# Antibody variants against a PadR-family regulator

The starting design is an antibody Fv modelled across a patch of strands, helices and loops on its target, a transcription regulator PadR N-terminal domain-containing protein. Every structure and binding outcome here is computed, and nothing has been measured.

Target sequence: MVQRQLSSDLLRGHVDTMILKLLQSGDKYGYEISKLIYTNSNEQYEIKEATMYSSLKRLEKDGCIISYWGDATQGGRRKYYKITPIGEDTYTQNKNDWEQAKRILERLL

Starting design: VH: EVQLVQSGAEVKKPGESLKISCKGSGYSFTGLIIGWVRQMPGKGLEWMGIIALRNGKARYSPSFQGQVTISADKSITTAYLQWSSLKASDTAMYYCARLSTSRGGYFDYWGQGTLVTVSS VL: DIVMTQTPLSSPVTLGQPASISCRSSQSLLGSNGVSLLSWLQQRPGQPPRLLIYKASTRFSGVPDRFSGSGAGTDFTLKISRVEAEDVGVYYCMQTHSSPYTFGGGTKVEIK

Backbone model:
Amino acid sequence: MVQRQLSSDLLRGHVDTMILKLLQSGDKYGYEISKLIYTNSNEQYEIKEATMYSSLKRLEKDGCIISYWGDATQGGRRKYYKITPIGEDTYTQNKNDWEQAKRILERLL
Amino acid sequence: EVQLVQSGAEVKKPGESLKISCKGSGYSFTGLIIGWVRQMPGKGLEWMGIIALRNGKARYSPSFQGQVTISADKSITTAYLQWSSLKASDTAMYYCARLSTSRGGYFDYWGQGTLVTVSS
Amino acid sequence: DIVMTQTPLSSPVTLGQPASISCRSSQSLLGSNGVSLLSWLQQRPGQPPRLLIYKASTRFSGVPDRFSGSGAGTDFTLKISRVEAEDVGVYYCMQTHSSPYTFGGGTKVEIK
């Protein structure tokens, strides 16, 4: 029995980390990222375009990702995002922080 | 118009500390990522690490982790490379370079270099 | 670590003749979109490195069109169609596909 969808506010605080995780497996463009968030969440989280591009912009300013245009012979004129070494470390720290937060909340909730 | 200006040459003795700088100018520095590259006398180029100036987060090449400190002061658009205790083997030319965030992550603009000489 | 191997180590060239420099990576530098994350740098004597080519074949702003890059994946070539005196220096390939970022050992171009 499917009980309920989660509040988008609960998940939105982790969008940066979700995107970084996806980019560890290879460079991706925006639609691909949104599709993977949807499929990997077992279709339970459909990220809004504005939320995703806001996260991408923040990640780029923070040096966690870079971008570039693909050429016409190699996947068209899509903007691709690539994780940087700083982004890899940021993902690891954020995941570790989440694991600790999860343990704390399990004791208190 | 993008310029990276490094601090001047240094002559030091083993065991001394040193902090060299790389100051950017000529555009907005939100999102500026600076890499440090070593060139030992007569040798090729070695990537030491990168830093995002906005938040001061750095990543080191494994060969340089624990050997140097990379830091930044975003208010003056400056990155730093620092040794707590220099060795003679640290004698080299040190370059800073900007990692382009919009062209696929290539080092497009380079500083003039800082020669560090460590000898007794 | 991705090892970058350049050949030749030294390329003496008659003024006005072509030069060709090879770079081979130990792993593919292709991104998921087929773009190769390889650049070519020039270091003139006593000067800092300077970007010539990025994405394997795209000339950087202000680089003369006698410089061209080609190749994909693991095998790359930098060509200078007619070497001029100002082209003397050491040329490096560099990858930014994976950390740690790595350089080739360099190729010295000189006039004979």

Binder residues are marked HC (heavy chain) or LC (light chain), and numbering runs sequentially along each chain, without an antibody numbering scheme. CDR-H3 hydrogen-bonds to the target strand at Ser67, while CDR-H1 and CDR-H2 cover target Lys61 to Gly63. CDR-H2 and CDR-L3 meet around target Pro85, and CDR-L1 lies against target Tyr68, Tyr80 and Lys82.

Each round makes one change to the working design, the best variant so far. A change is carried forward only if predicted affinity increases.

1. HC Arg103, in CDR-H3, only grazes target Ser67 and Tyr68. What does Arg103Leu do? Predicted affinity stays about the same, so arginine remains. Leucine makes equally faint contact with the same pair, which suggests that neither side chain contributes much here.

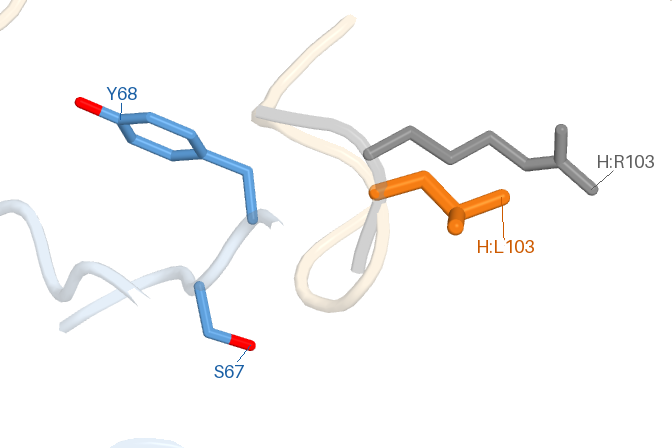
HC Arg103Leu is shown beside target Ser67 and Tyr68, with the old side chain gray, the new one orange and target residues blue. Dashes in these pictures mark polar contacts in a single prediction; the text goes by what most predictions agree on, which may be fewer bonds.

2. Next door, HC Ser102 also just brushes target Ser67 and Tyr68. How does Ser102Leu fare? Predicted affinity decreases sharply, and the change is dropped. The variant cannot be placed reliably on the target, so contacts offer no explanation. Possibly the loop needs a small residue here to hold its shape.

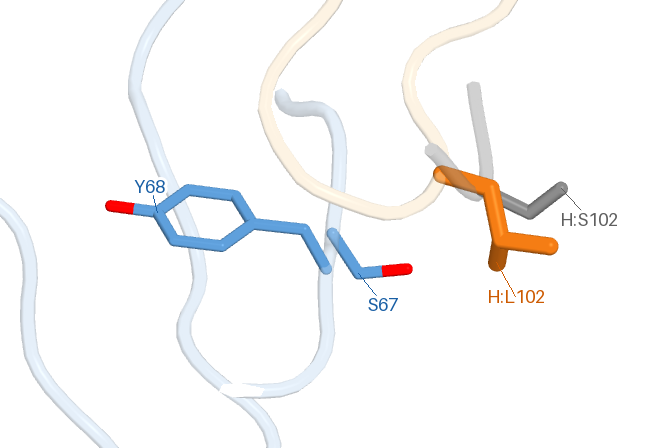
HC Ser102Leu is overlaid on the working design's pose near target Ser67 and Tyr68.

3. LC Leu37, in CDR-L1, rests against target Lys82. What follows from Leu37Asn? There is a large decrease in predicted affinity, and leucine stays. No dependable binding pose emerges. Lysine has a long hydrocarbon stem beneath its charged tip, and leucine probably suits that surface better than a polar amide does.

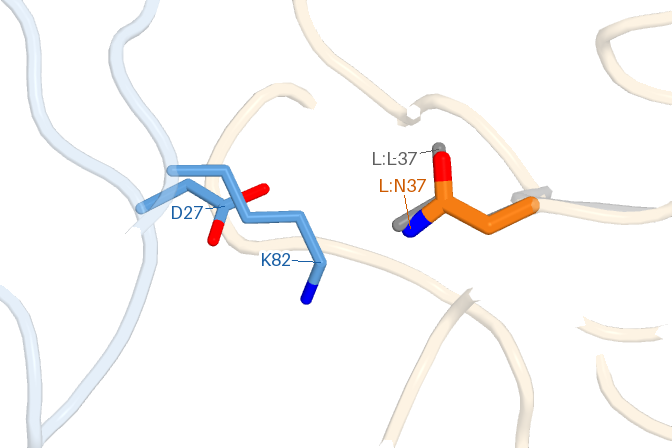
LC Leu37Asn is overlaid on the working design's pose near target Asp27 and Lys82.

4. HC Ile33, in CDR-H1, sits against Gly63 in a target loop. What is the effect of Ile33Lys? Predicted affinity decreases greatly, so isoleucine is retained. The variant's position on the target is uncertain. Glycine lets a neighbour come right up to the backbone, and a charged lysine may be hard to bury in so close a fit.

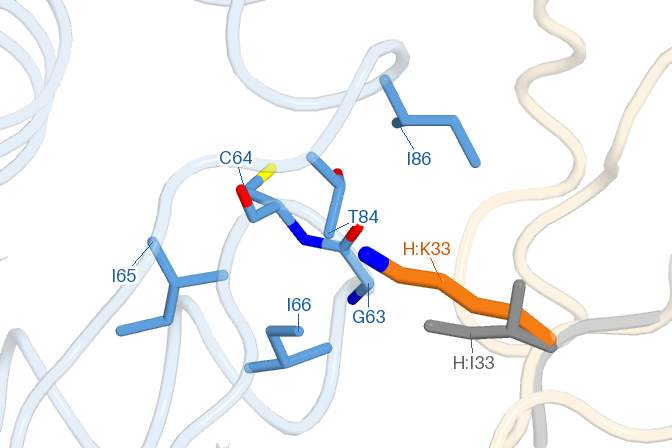
HC Ile33Lys is overlaid on the working design's pose among target Gly63 to Ile66, Thr84 and Ile86.

5. LC Ser32, in CDR-L1, hydrogen-bonds to the backbone of target Asp27. What happens with Ser32Gly? Predicted affinity increases, and the change enters the working design. The glycine backbone bonds to target Tyr68 instead. Elsewhere, HC Trp47 meets target Pro85, and HC Arg103 gains a backbone bond to target Ser67 as HC Thr101 loses one of its bonds there. Glycine's flexibility may let the loop settle more comfortably.

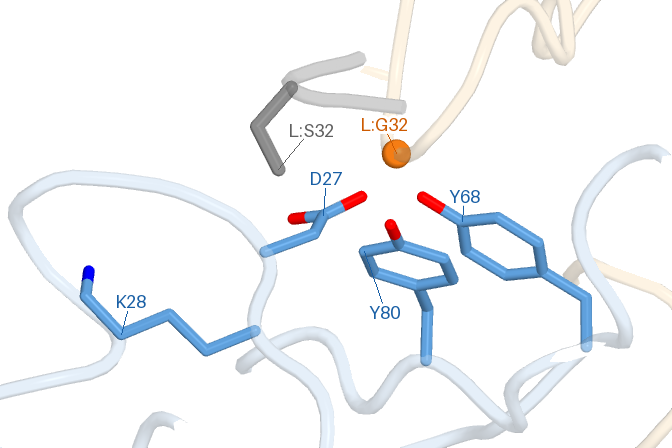
LC Ser32Gly is shown with target Asp27, Lys28, Tyr68 and Tyr80.

6. HC Gly104, in CDR-H3, shares a backbone-to-backbone hydrogen bond with target Ser67. How does Gly104Thr compare? Predicted affinity decreases, and glycine stays. Threonine only skims target Ser67 and Tyr68, and both it and HC Arg103 lose their backbone bonds to Ser67. Contacts gained elsewhere with target Ile66, Ser67 and Trp69 do not compensate. A side chain here probably disturbs the loop's fit along the strand.

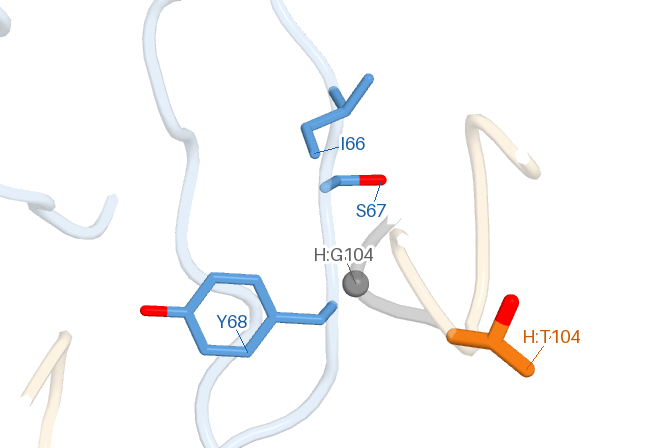
HC Gly104Thr is shown with target Ile66, Ser67 and Tyr68.

7. LC Gly31, in CDR-L1, hardly reaches target Asp27 and Tyr68. Where does Gly31Leu lead? It brings a decrease in predicted affinity and is set aside. Leucine presses against both residues, but LC Gly32 loses its bond to target Tyr68. The heavy chain also gains contacts at target Glu60 and Asp62 while losing some at Pro85 and Ile86, so the added bulk may nudge the whole binder.

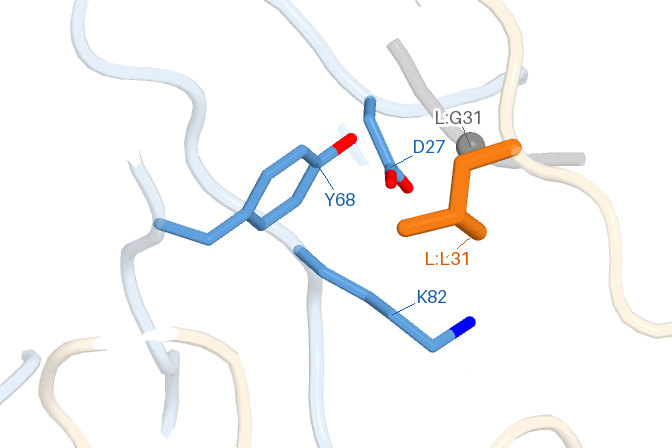
LC Gly31Leu is shown with target Asp27, Tyr68 and Lys82.

8. HC Thr30, in CDR-H1, lies against Lys61 on a target helix. What comes of Thr30Asp? Predicted affinity increases in this round, and aspartate joins the working design. It keeps the contact, while HC Gly31 gains a backbone bond to target Lys61 and LC Lys55 bonds to the backbone of target Trp69. Some packing at target Pro85 and Ile86 is lost. A negative charge near lysine plausibly helps, although no salt bridge appears.

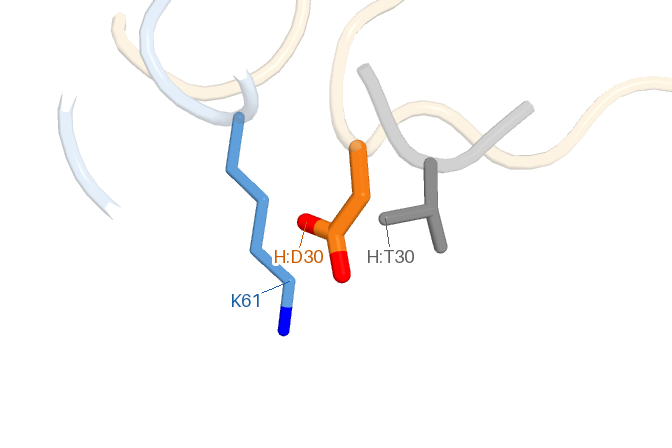
HC Thr30Asp is shown with target Lys61.

9. LC Leu37 now contacts both Tyr68 and Lys82 of the target. What does Leu37Arg bring? Predicted affinity decreases steeply, leaving leucine in place. As with asparagine, there is no trustworthy pose to inspect. Repulsion from target Lys82 could contribute, but the two variants together point more simply to a need for a nonpolar side chain.

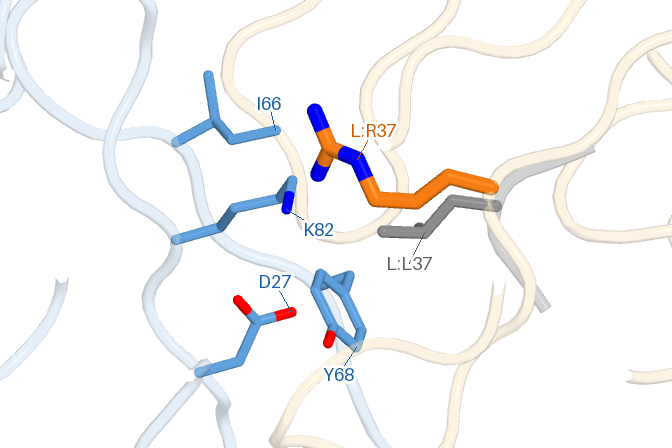
LC Leu37Arg is overlaid on the working design's pose near target Asp27, Ile66, Tyr68 and Lys82.

10. HC Gly105, in CDR-H3, makes only glancing contact with target Ile66. How does the design respond to Gly105Trp? Its predicted affinity decreases by a wide margin, and the change is discarded. Tryptophan lies against target Ile66, Lys82 and Thr84. However, HC Arg103 loses its bond to target Ser67, LC Asn33 its bond to target Asp71, and LC Leu37 its contact with target Tyr68. The large ring seems to wedge neighbouring contacts apart.

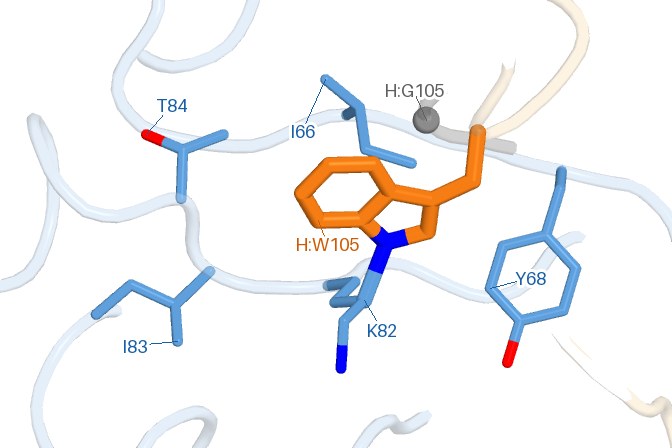
HC Gly105Trp is shown with target Ile66, Tyr68 and Lys82 to Thr84.

11. LC Asn33, in CDR-L1, bonds to the backbone of target Asp71 and leans on target Tyr80. What is the result of Asn33Gly? Predicted affinity increases, and the working design takes up the change. Glycine gives up the Tyr80 contact and bonds to the Asp71 backbone through its own backbone. Removing the side chain likely allows a closer or less strained meeting of the two loops.

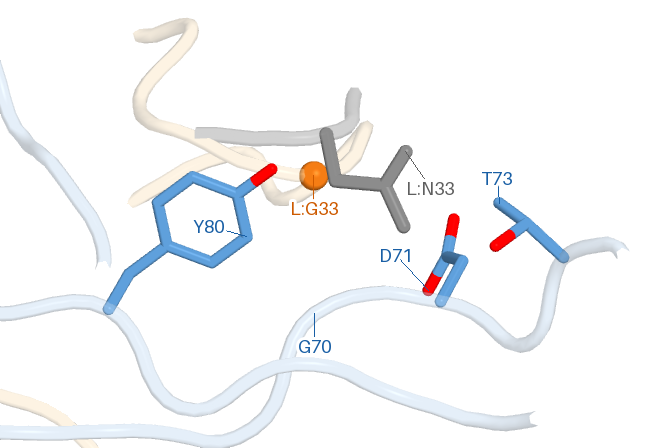
LC Asn33Gly is shown with target Gly70, Asp71, Thr73 and Tyr80.

12. HC Arg54, in CDR-H2, lies along target Lys61 and Asp62 and forms a salt bridge with the latter. What does reversing its charge with Arg54Glu do? Predicted affinity is essentially unchanged, so arginine stays. Glutamate keeps both packing contacts but replaces the bridge with a like charge near Asp62. The contacts do not explain this tolerance, though the positive charge of target Lys61 may offset the repulsion.

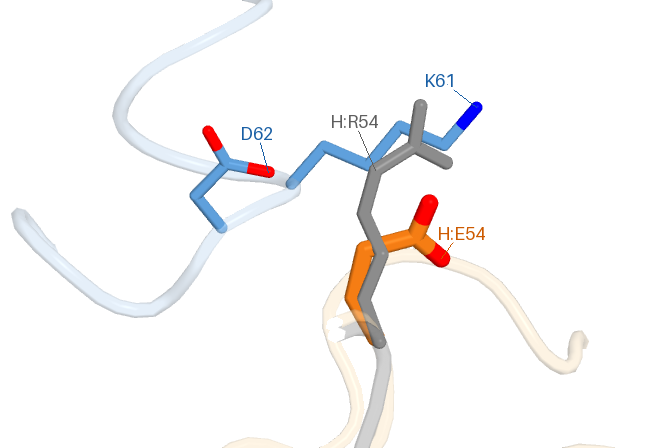
HC Arg54Glu is shown with target Lys61 and Asp62.

13. HC Gly104 still holds its backbone bond to target Ser67. How does adding a methyl group through Gly104Ala turn out? Predicted affinity decreases, and glycine is kept. Alanine preserves that bond and adds contact with target Tyr68, but HC Arg103 loses its bond to Ser67. Threonine causes the same loss in round 6, suggesting that even a small side chain distorts this turn.

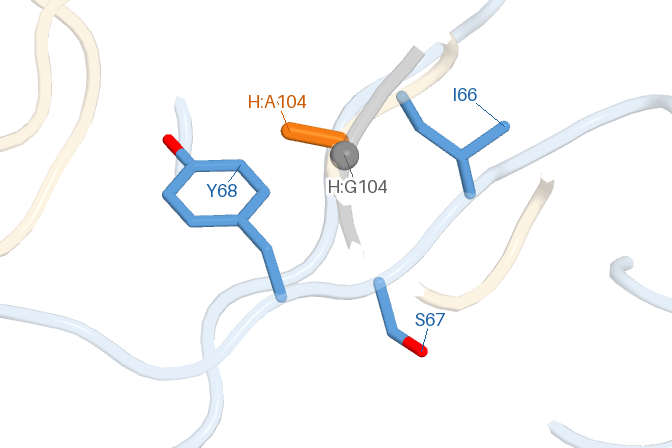
HC Gly104Ala is shown with target Ile66, Ser67 and Tyr68.

14. HC Ala58, in CDR-H2, scarcely meets target Asp89. What happens with Ala58Ile? Predicted affinity holds roughly steady, and the change is not adopted. Isoleucine only brushes target Ile86 and Asp89. HC Lys57 gains packing against Ile86 while HC Arg59 loses its packing against Asp89, probably an even trade around a peripheral position.

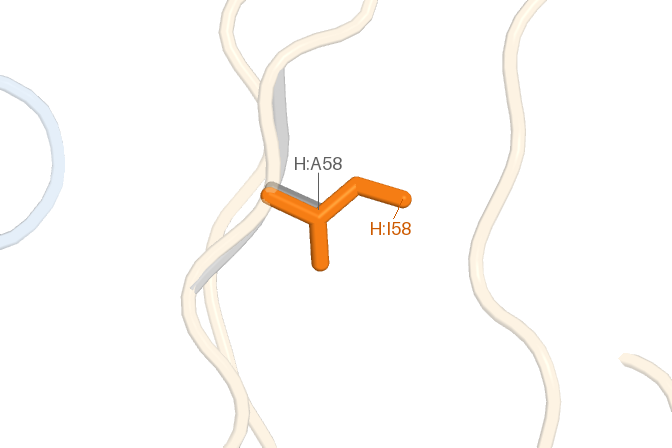
HC Ala58Ile is shown with no target residue close enough to be drawn.

15. HC Ile33 continues to rest on target Gly63. How does Ile33Ser fare? A decrease in predicted affinity follows, so isoleucine remains. Serine makes only marginal contact with target Gly63 and Ile86, and HC Ile50 comes away from target Pro85. Taken with the larger loss for lysine in round 4, this suggests that the position needs nonpolar bulk.

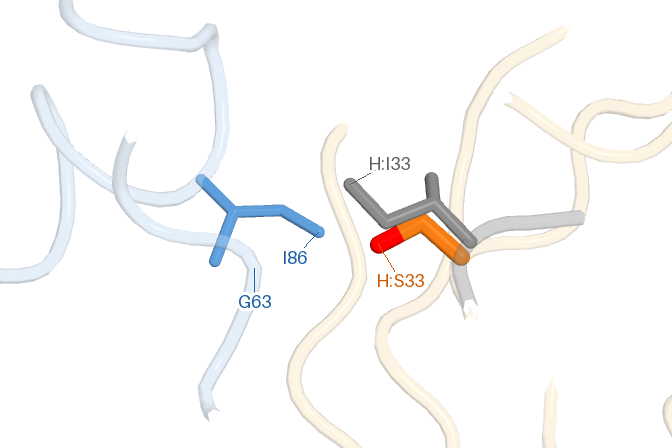
HC Ile33Ser is shown with target Gly63 and Ile86.

16. LC Tyr101, in CDR-L3, sits against Pro85 on a target helix. What is the effect of Tyr101Val? Predicted affinity decreases, and tyrosine is retained. Valine makes no consistent contact with the target, and HC Arg59 loses its salt bridge to target Glu88. Aromatic rings pack well against proline, and valine is probably too short to reach it.

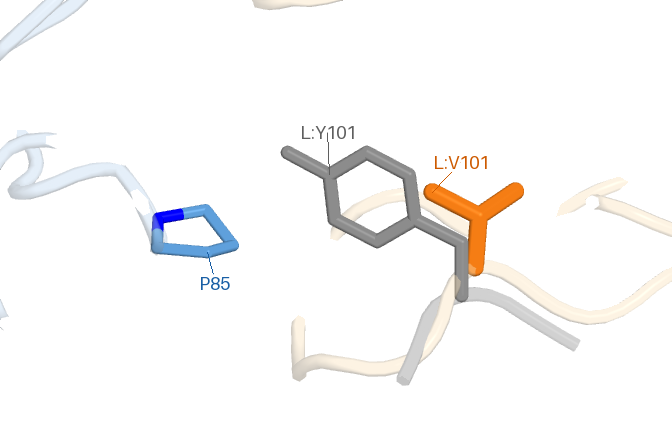
LC Tyr101Val is shown with target Pro85.

17. HC Thr101, in CDR-H3, contacts target Ile66 and shares a backbone bond with target Ser67. What does Thr101Ser do? Predicted affinity remains much the same, so threonine stays. Serine loses the Ile66 contact but keeps the backbone bond, which appears to matter more than threonine's methyl group.

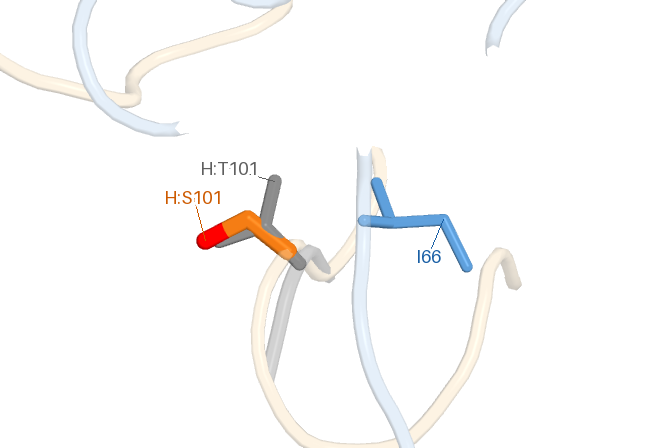
HC Thr101Ser is shown with target Ile66.

The best design overall is the working design from round 11, carrying LC Ser32Gly, HC Thr30Asp and LC Asn33Gly. Together these changes give a large increase in predicted affinity over the start, and the interface is modelled with confidence.

Final design: VH: EVQLVQSGAEVKKPGESLKISCKGSGYSFDGLIIGWVRQMPGKGLEWMGIIALRNGKARYSPSFQGQVTISADKSITTAYLQWSSLKASDTAMYYCARLSTSRGGYFDYWGQGTLVTVSS VL: DIVMTQTPLSSPVTLGQPASISCRSSQSLLGGGGVSLLSWLQQRPGQPPRLLIYKASTRFSGVPDRFSGSGAGTDFTLKISRVEAEDVGVYYCMQTHSSPYTFGGGTKVEIK

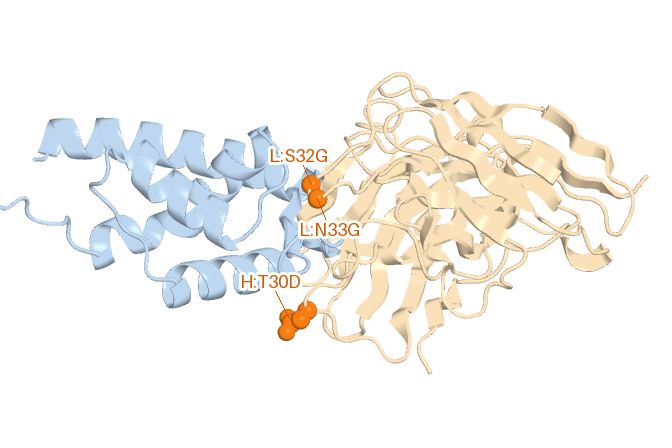
The whole final complex is shown with the target pale blue, the binder pale orange and the side chains that differ from the start as orange spheres.

Against this target, the predictions favor a binder that brings its own backbone close to the strand and loop from target Ser67 to Asp71. That means glycine at LC 32, LC 33 and HC 104, with backbone bonds from HC 101, 103 and 104 to target Ser67.

Around those bonds, they favor nonpolar packing: HC Ile33 on target Gly63, LC Leu37 on target Tyr68 and Lys82, and the aromatic LC Tyr101 on target Pro85. Aspartate is preferred to threonine at HC 30, beside target Lys61. HC Ile50 and HC Arg59 also engage the target helix from Pro85 to Asp89, though neither is varied. HC 54, 58, 101 and 103 each tolerate the one alternative tried.

The predictions disfavor polar or charged residues at HC 33 and LC 37, a short side chain at LC 101, and added bulk at HC 102, HC 104, HC 105 or LC 31. A small residue with little target contact does not necessarily mark a space worth filling, because a larger one can gain contacts of its own while costing its neighbours theirs.